# Side-chain swaps in a minibinder against a lipocalin-like domain-containing protein

The starting design is an 89-residue minibinder that rests its first two helices, its first strand and nearby loops against a lipocalin-like domain-containing protein.

Target sequence: MDRAKALLGQWKYAAITTDRAVDINGDGIVNIDLYNTQEMQQCLKDNITSFSERGENQKGSYSLNENSLPCSEDSEFTNVEQDNYELINDNSIIRFDNRNEMRIVEMTKERFVVDTDDVLGGKSVIVTITYVK

Starting binder: QRLLTAEEVANIIKNEYHKAEGRPGISAVLVPIRVKVEEDEENYYYRVFEQDYGKGEPPVEVMTVIIEKTLSEEEAKEKVREYIEEALQ

Predicted starting complex, target first:
Amino acid sequence: MDRAKALLGQWKYAAITTDRAVDINGDGIVNIDLYNTQEMQQCLKDNITSFSERGENQKGSYSLNENSLPCSEDSEFTNVEQDNYELINDNSIIRFDNRNEMRIVEMTKERFVVDTDDVLGGKSVIVTITYVK
Amino acid sequence: QRLLTAEEVANIIKNEYHKAEGRPGISAVLVPIRVKVEEDEENYYYRVFEQDYGKGEPPVEVMTVIIEKTLSEEEAKEKVREYIEEALQ
């Protein structure tokens, strides 16, 4: 499979988990599942992740945008995050200019899973994200 | 006419926070930076807000970046970075 081609397009979150339980919403309850619990607001879970090519010998474009359920009614823009990316290490890692890399755990045309390092709820964690089309 | 959009300023700020504070993924989207732009005849005023959606708190204004309209795009970007570097000291 050509992972560079498979990655292109728009993706939705389907699962977001951590390797250590965290309290993100401040309710005093820790969870490892962020997607199916109240740890993340629904407006964040609804965001769309996009990867696109820019051209020969150029880094790709990564973006995270609000979908039909924005988190803020008075935001002047829908783009939540924008970065440049390239696939490295035999197309097993998505390296970004500004954020931590995503390590591809598995990928198909319709689904991929990554690990990424983060700090959540005051803890260093590995976040596992499942994307679907 | 704006030299930098609110979105461009917000992205510069997010990138500086990534470099300094290590909020590199989901954590960065939980406390998004929002920017509102105001202006007078001489300056753009980029009012910067943080909102912790994880905790459901209202937005808090954390700074204003003031950019003279005479600056080039690159000078304006550098000035935004300078404000953030000072704020993070």
């Amino acid at each position: 499979m050509d992972r560079a081609k498979a990655l292109l397009g728009q993706w939705k979150y389907a699962a977001i988990t951590t390797d250590r339980a965290v309290d993100i919403n401040g309710d005093g309850i820790v969870n490892i599942d962020l997607y199916n619990t109240q740890e993340m607001q629904q407006c964040l879970k609804d965001n769309i992740t996009s990867f696109s090519e820019r051209g020969e010998n150029q880094k790709g474009s990564y973006s995270l945008n609000e979908n039909s359920l924005p988190c803020s009614e008075d935001s002047e823009f829908t783009n939540v995050e924008q970065d440049n990316y390239e696939l490295i290490n035999d197309n097993s890692i998505i390296r970004f200019d500004n954020r931590n890399e995503m390590r591809i755990v598995e990928m198909t045309k319709e689904r991929f899973v990554v690990d990424t390092d983060d700090v959540l709820g005051g803890k260093s964690v590995i976040v596992t994200i499942t994307y679907v089309k | 006419q704006r030299l930098l959009t609110a979105e461009e300023v917000a992205n510069i700020i997010k990138n500086e926070y990534h470099k300094a504070e290590g909020r590199p993924g989901i954590s960065a989207v939980l406390v998004p930076i929002r920017v509102k732009v105001e202006e007078d005849e001489e300056n753009y005023y980029y009012r910067v807000f943080e909102q912790d959606y994880g905790k459901g708190e209202p937005p808090v204004e954390v700074m204003t970046v003031i950019i003279e309209k005479t600056l080039s795009e690159e000078e304006a970007k550098e000035k935004v970075r300078e404000y953030i570097e000072e704020a993070l000291q």

Every structure and binding verdict here comes from computation rather than experiment.

The binder's first helix runs along target Phe77, Asn79, Val80 and Asn98. In its second helix, Ile26 and Ser27 hydrogen-bond to target Asp118, while Ile26, Val29 and Leu30 meet hydrophobic side chains. On its first strand, Arg34 and Lys36 form salt bridges with target Glu66 and Asp74. Each mutant is built from and compared with the reference, the best design so far.

## p.Pro24Lys

By the model's reckoning, p.Pro24Lys is a far stronger binder than the starting design. Proline in this binder loop lies against target Arg99, Asn100 and Asp118. Lysine still touches Arg99 and Asn100, but its backbone hydrogen bond moves from the former to the latter. Elsewhere, binder Gly54 gains a backbone bond to target Asn25, and binder Lys36 loses its salt bridge. A positive charge may suit this acidic target. The mutant becomes the reference.

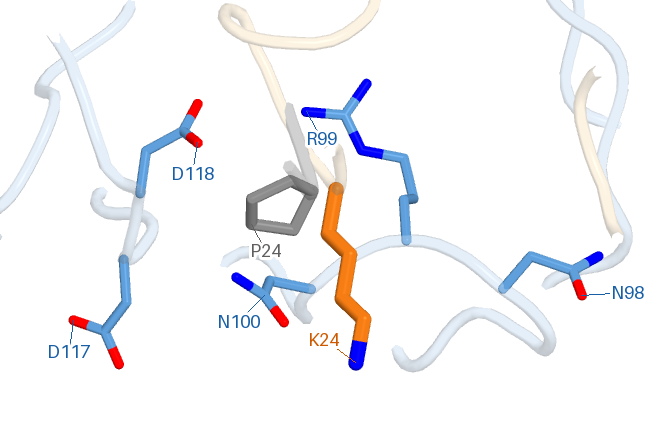
The p.Pro24Lys swap, with the old side chain gray, the new one orange and target residues, including Arg99, Asn100 and Asp118, blue. In every panel, a dashed line is a polar contact in that particular model; the text follows the consensus of the predictions, so the two can differ.

## p.Val35Met

Think of p.Val35Met as a large downgrade to predicted binding. Valine, on the binder's first strand, only grazes target Phe77, yet with methionine the binder cannot be placed reliably. Losing a β-branched residue may unsettle the strand.

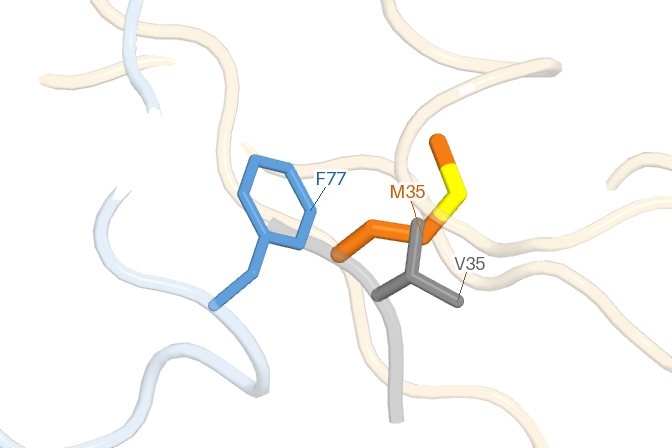
The p.Val35Met swap beside target Phe77.

## p.Lys14Tyr

As long as p.Lys14Tyr is included, the binder is expected to fall far short of the reference. Lysine reaches from the first helix to touch target Val80 and hydrogen-bond to its backbone. The mutant has no dependable pose, perhaps because a rigid ring cannot reproduce that flexible reach.

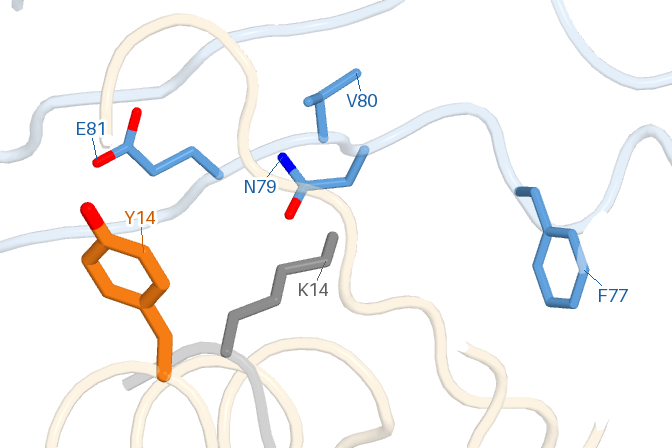
The p.Lys14Tyr swap with target Phe77, Asn79, Val80 and Glu81.

## p.Val37Lys

The model reckons p.Val37Lys a much weaker binder than the reference. This strand valine just brushes target Glu76. Although lysine offers a complementary charge, no convincing complex emerges; valine's preference for strands may matter more.

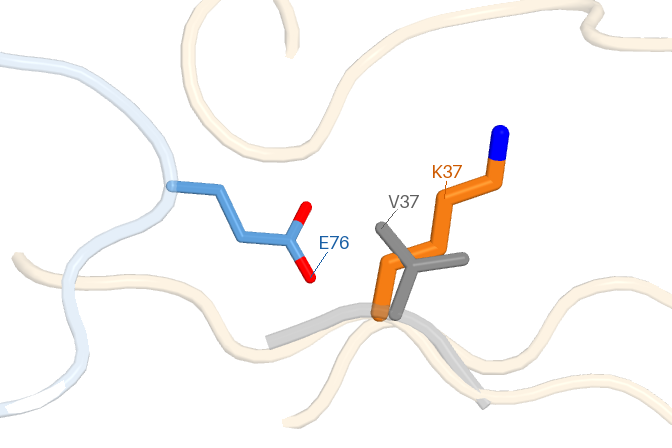
The p.Val37Lys swap, laid onto the reference pose near target Glu76.

## p.Lys24Glu

Think of p.Lys24Glu as a severe setback to modelled binding. The loop lysine lies against target Arg99 and Asn100, whereas glutamate leaves the binder's position uncertain. Repulsion from nearby target acids such as Asp118 may outweigh any attraction to Arg99.

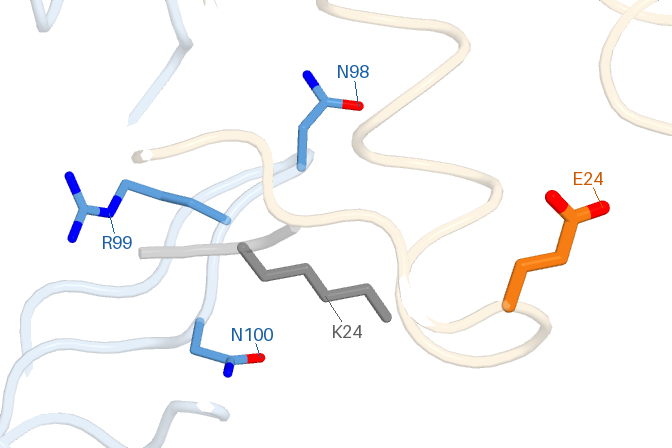
The p.Lys24Glu swap, overlaid on the reference pose with target Asn98, Arg99 and Asn100.

## p.Lys14Ile + p.Ile26Glu

With p.Lys14Ile + p.Ile26Glu included, the binder is predicted to trail the reference badly. No reliable pose results. Isoleucine cannot make the side-chain hydrogen bond from binder Lys14 to target Val80, and glutamate puts charge where binder Ile26 nestles against target Ile16, Leu120 and Ile129. Either swap could be responsible.

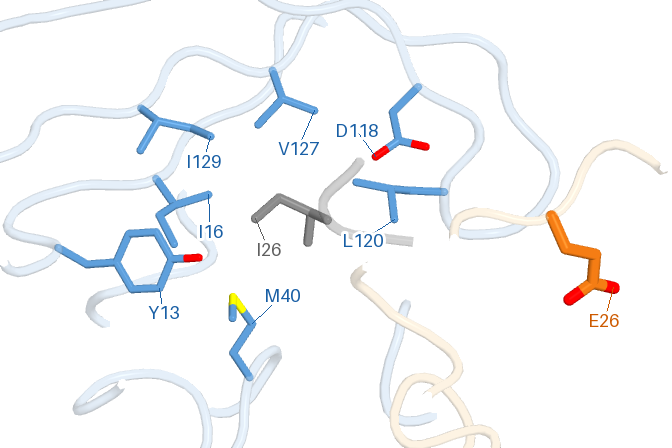
The p.Ile26Glu swap, laid onto the reference pose among target Ile16, Asp118, Leu120 and Ile129.

## p.Gly25Gln + p.Lys55Ser

By the model's reckoning, p.Gly25Gln + p.Lys55Ser binds far more weakly than the reference. Both binder loop positions make only glancing contact: Gly25 with target Glu81, Arg99 and Asp118, and Lys55 with target Ile24 and Asn25. The mutant cannot be docked with confidence. The loop before the second helix may need glycine's small size, but the swaps are not tested separately.

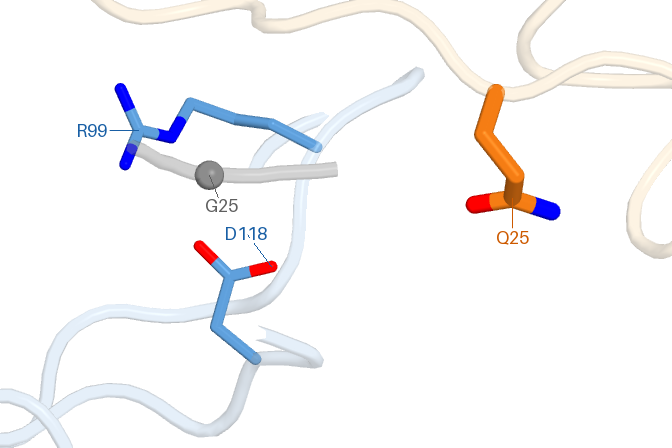
The p.Gly25Gln swap, overlaid on the reference pose beside target Arg99 and Asp118.

## p.Ala10Trp + p.Asn11Trp

Think of p.Ala10Trp + p.Asn11Trp as a major downgrade to computed binding. In the binder's first helix, Ala10 touches target Phe77 and Asn11 skims target Asn79 and Gln82. The new Trp10 spreads over target Phe77, Val80, Glu81 and Gln82, and Trp11 meets Gln82. However, binder Glu7 and Lys14 lose hold of target Phe77 and Val80, respectively, suggesting that the added bulk displaces useful contacts.

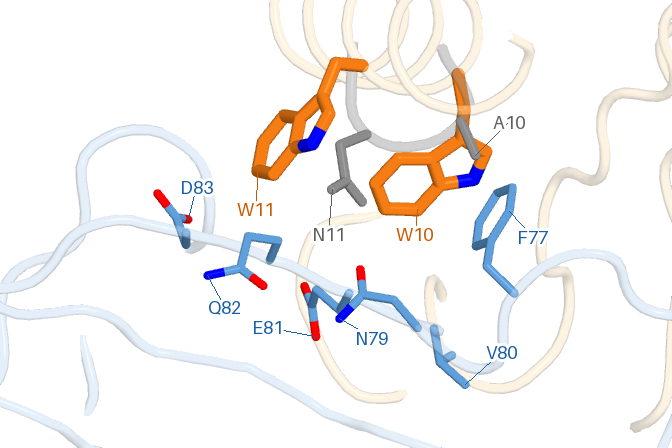
The p.Ala10Trp + p.Asn11Trp swaps with target Phe77, Val80, Glu81 and Gln82.

## p.Val29Lys

As long as it carries p.Val29Lys, the binder is expected to underperform the reference by a wide margin. Valine in the second helix rests on target Leu64. Lysine yields no trustworthy pose, plausibly because burying a charge against leucine is costly.

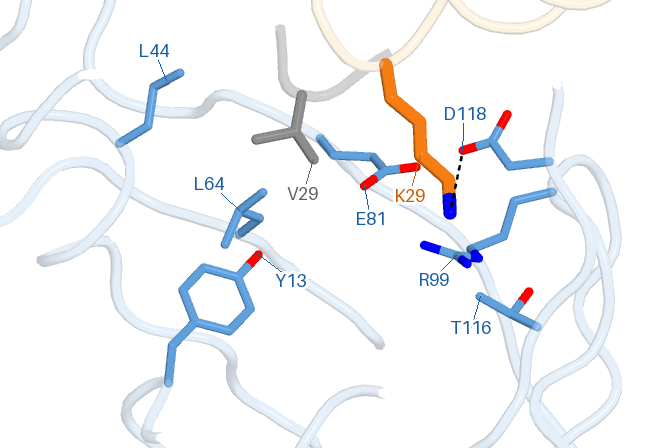
The p.Val29Lys swap among target Tyr13, Leu44, Leu64 and Glu81.

## p.Glu57Lys + p.Lys79Arg

The model rates p.Glu57Lys + p.Lys79Arg a far stronger binder than the reference. Neither binder position, 57 in a loop or 79 in the third helix, steadily touches the target before or after. Elsewhere, binder Lys19 gains a hydrogen bond to target Asn98, and binder Leu30 and Val35 settle against target Met40 and Phe77. Binder Lys14 and Ile26 release target Val80 and Leu120. Direct contacts do not explain the gain, though a more positive binder may complement the acidic target. Both swaps are carried forward.

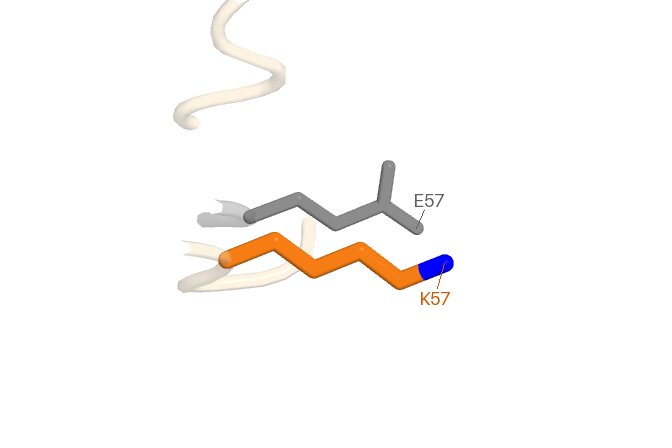
The p.Glu57Lys swap, with no target residue close enough to draw.

## p.Pro32Gln

Think of p.Pro32Gln as an upgrade to predicted binding. Proline on the first strand scarcely reaches target Leu44, while glutamine lies against target Val80. Binder Leu30 leaves target Met40, and binder Tyr53 loses a hydrogen bond to the backbone of target Cys71. The new packing, or a more regular strand without proline, may outweigh these losses. This mutant becomes the reference.

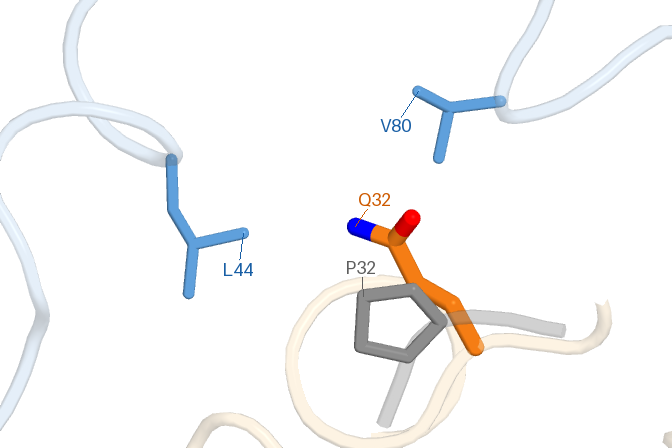
The p.Pro32Gln swap with target Leu44 and Val80.

## p.Asn15Leu + p.Gly25Lys

With p.Asn15Leu + p.Gly25Lys present, the binder is predicted to lag far behind the reference. Asn15, in the binder's first helix, hydrogen-bonds to the backbone of target Gln82 and touches target Asn98. Leucine's side chain cannot make that bond, and lysine may crowd the binder loop near target Arg99 and Asp118. The pose is uncertain, and neither swap can be singled out.

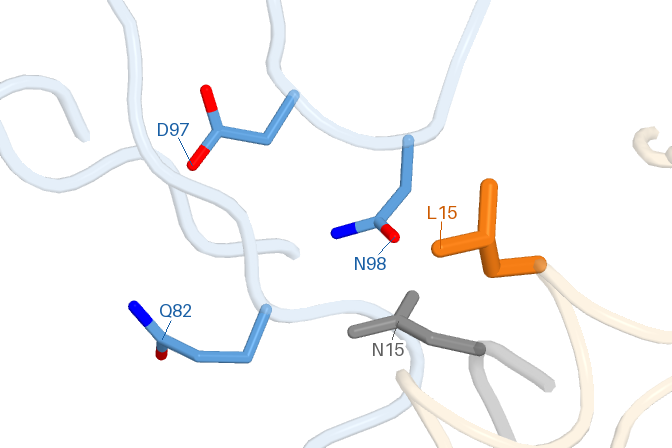
The p.Asn15Leu swap, laid onto the reference pose near target Gln82, Asp97 and Asn98.

## p.Glu7Asp + p.Lys36Leu

By the model's reckoning, p.Glu7Asp + p.Lys36Leu is a weaker binder than the reference. Glutamate in the first helix touches target Phe77, but the shorter aspartate makes no lasting contact. On the strand, leucine trades lysine's contact with target Asp74 for one with Phe77. Binder Ala10, Val35 and Val37 all lose that ring, and leucine apparently fails to compensate.

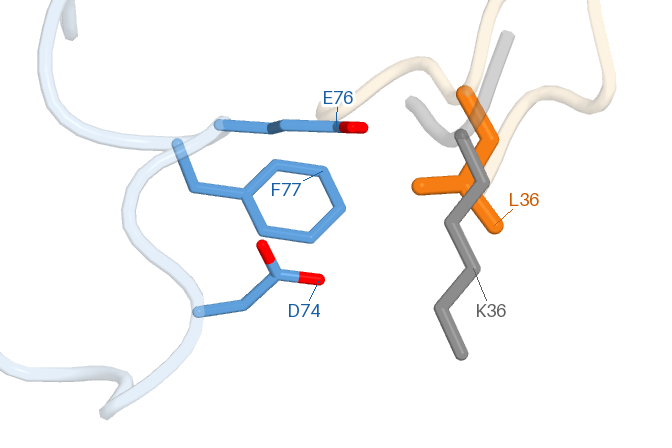
The p.Lys36Leu swap with target Asp74, Glu76 and Phe77.

## p.Lys24Pro

Think of p.Lys24Pro, which restores the starting residue, as a large downgrade to modelled binding. Proline keeps the backbone bond with target Asn100 but loses lysine's packing against Arg99 and Asn100. Contacts along the first helix also rearrange, with binder Asn15 and Lys19 losing hydrogen bonds to target Gln82 and Asn98. The backbone bond alone therefore seems insufficient, and lysine's advantage over both proline and glutamate may lie partly in its charge.

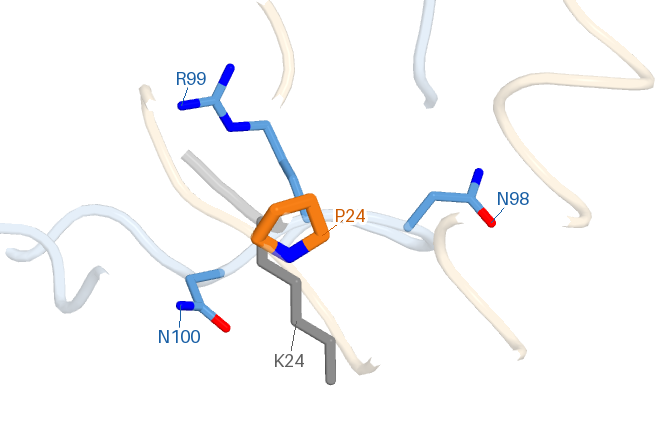
The p.Lys24Pro swap beside target Asn98, Arg99 and Asn100.

## p.Val29Ile

As long as p.Val29Ile is included, the binder is expected to track the reference closely. Isoleucine rests on target Leu64 as valine does, and binder Leu30 regains target Met40. This helix position appears to tolerate a slightly larger hydrophobic residue, though not lysine's charge. The reference keeps valine.

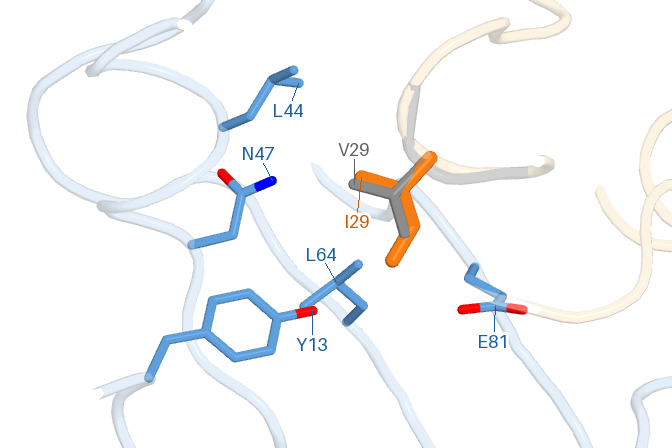
The p.Val29Ile swap among target Tyr13, Leu44 and Leu64.

## p.Ser27Gly + p.Leu30Ser

The model reckons p.Ser27Gly + p.Leu30Ser a far weaker binder than the reference. Glycine retains the backbone hydrogen bond to target Asp118 but forfeits the side-chain one. Serine at binder position 30 hardly reaches target Ile24, where leucine sits snugly, and binder Ile26 loses target Ile129. Both swaps could loosen the second helix's grip; their shares are unknown.

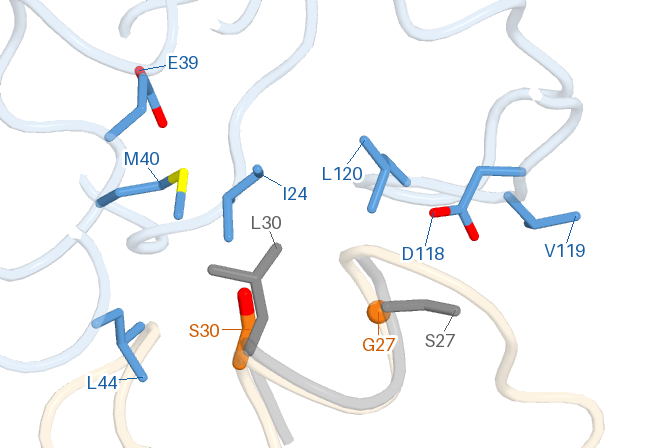
The p.Ser27Gly + p.Leu30Ser swaps with target Ile24, Leu44 and Asp118.

## p.Lys36Ser

Think of p.Lys36Ser as a steep downgrade to predicted binding. The strand lysine lies against target Asp74, whereas serine has no steady partner. Binder Val35 and Val37 lose target Phe77, and binder Lys19 loses its bond to target Asn98, although contacts with target Val80 and Met40 return. Since the leucine-bearing mutant also loses these valine contacts, lysine may help hold the strand in place.

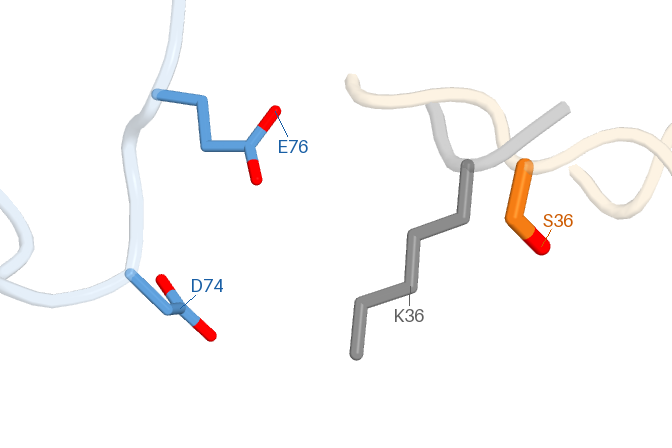
The p.Lys36Ser swap near target Asp74 and Glu76.

## p.Pro24Lys + p.Pro32Gln + p.Glu57Lys + p.Lys79Arg

The best design overall carries these four swaps. It is predicted to bind far better than the start, and its interface is modelled with confidence.

Final binder: QRLLTAEEVANIIKNEYHKAEGRKGISAVLVQIRVKVEEDEENYYYRVFEQDYGKGKPPVEVMTVIIEKTLSEEEAKERVREYIEEALQ

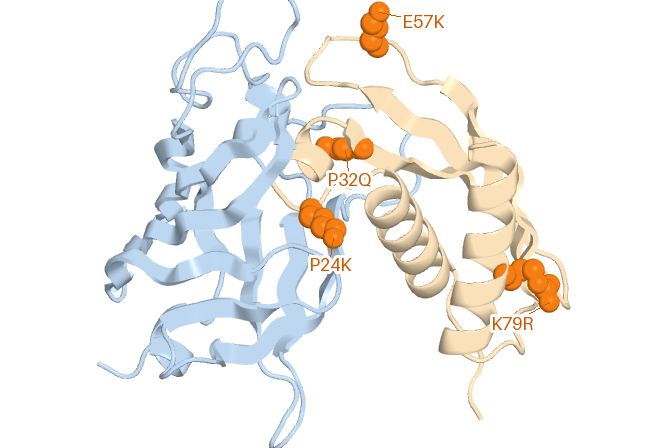
The final complex, with the target pale blue, the binder pale orange and side chains that differ from the start as orange spheres.

## What the target wants from a binder

The predictions favor a second helix that combines hydrophobic packing with hydrogen bonding. Binder Ile26 meets target Tyr13, Ile16 and Ile129, binder Val29 (or isoleucine) covers target Leu64, and binder Leu30 meets target Ile24. The binder's Ser27 hydroxyl and neighboring backbone engage target Asp118.

Around target Phe77, they favor binder Glu7, a small Ala10, and β-branched Val35 and Val37, with binder Lys36 beside target Asp74 and binder Gln32 on target Val80. The first helix supplies hydrogen bonds through Asn11, Lys14, Asn15 and Lys19 to target Asn79, Gln82 and Asn98. Lysine is preferred at binder position 24, and binder Lys57 and Arg79 are supported only as a pair.

In the binder, the predictions disfavor proline at 24 or 32, glutamate at 24, tyrosine at 14, lysine at 29 or 37, methionine at 35 and serine at 36. Paired swaps also caution, less specifically, against bulk at 10, 11 and 25, hydrophobic residues at 14 and 15, charge at 26, and smaller side chains at 7, 27 and 30. Added positive charge appears useful at selected loop positions, but not where it replaces a hydrophobic contact.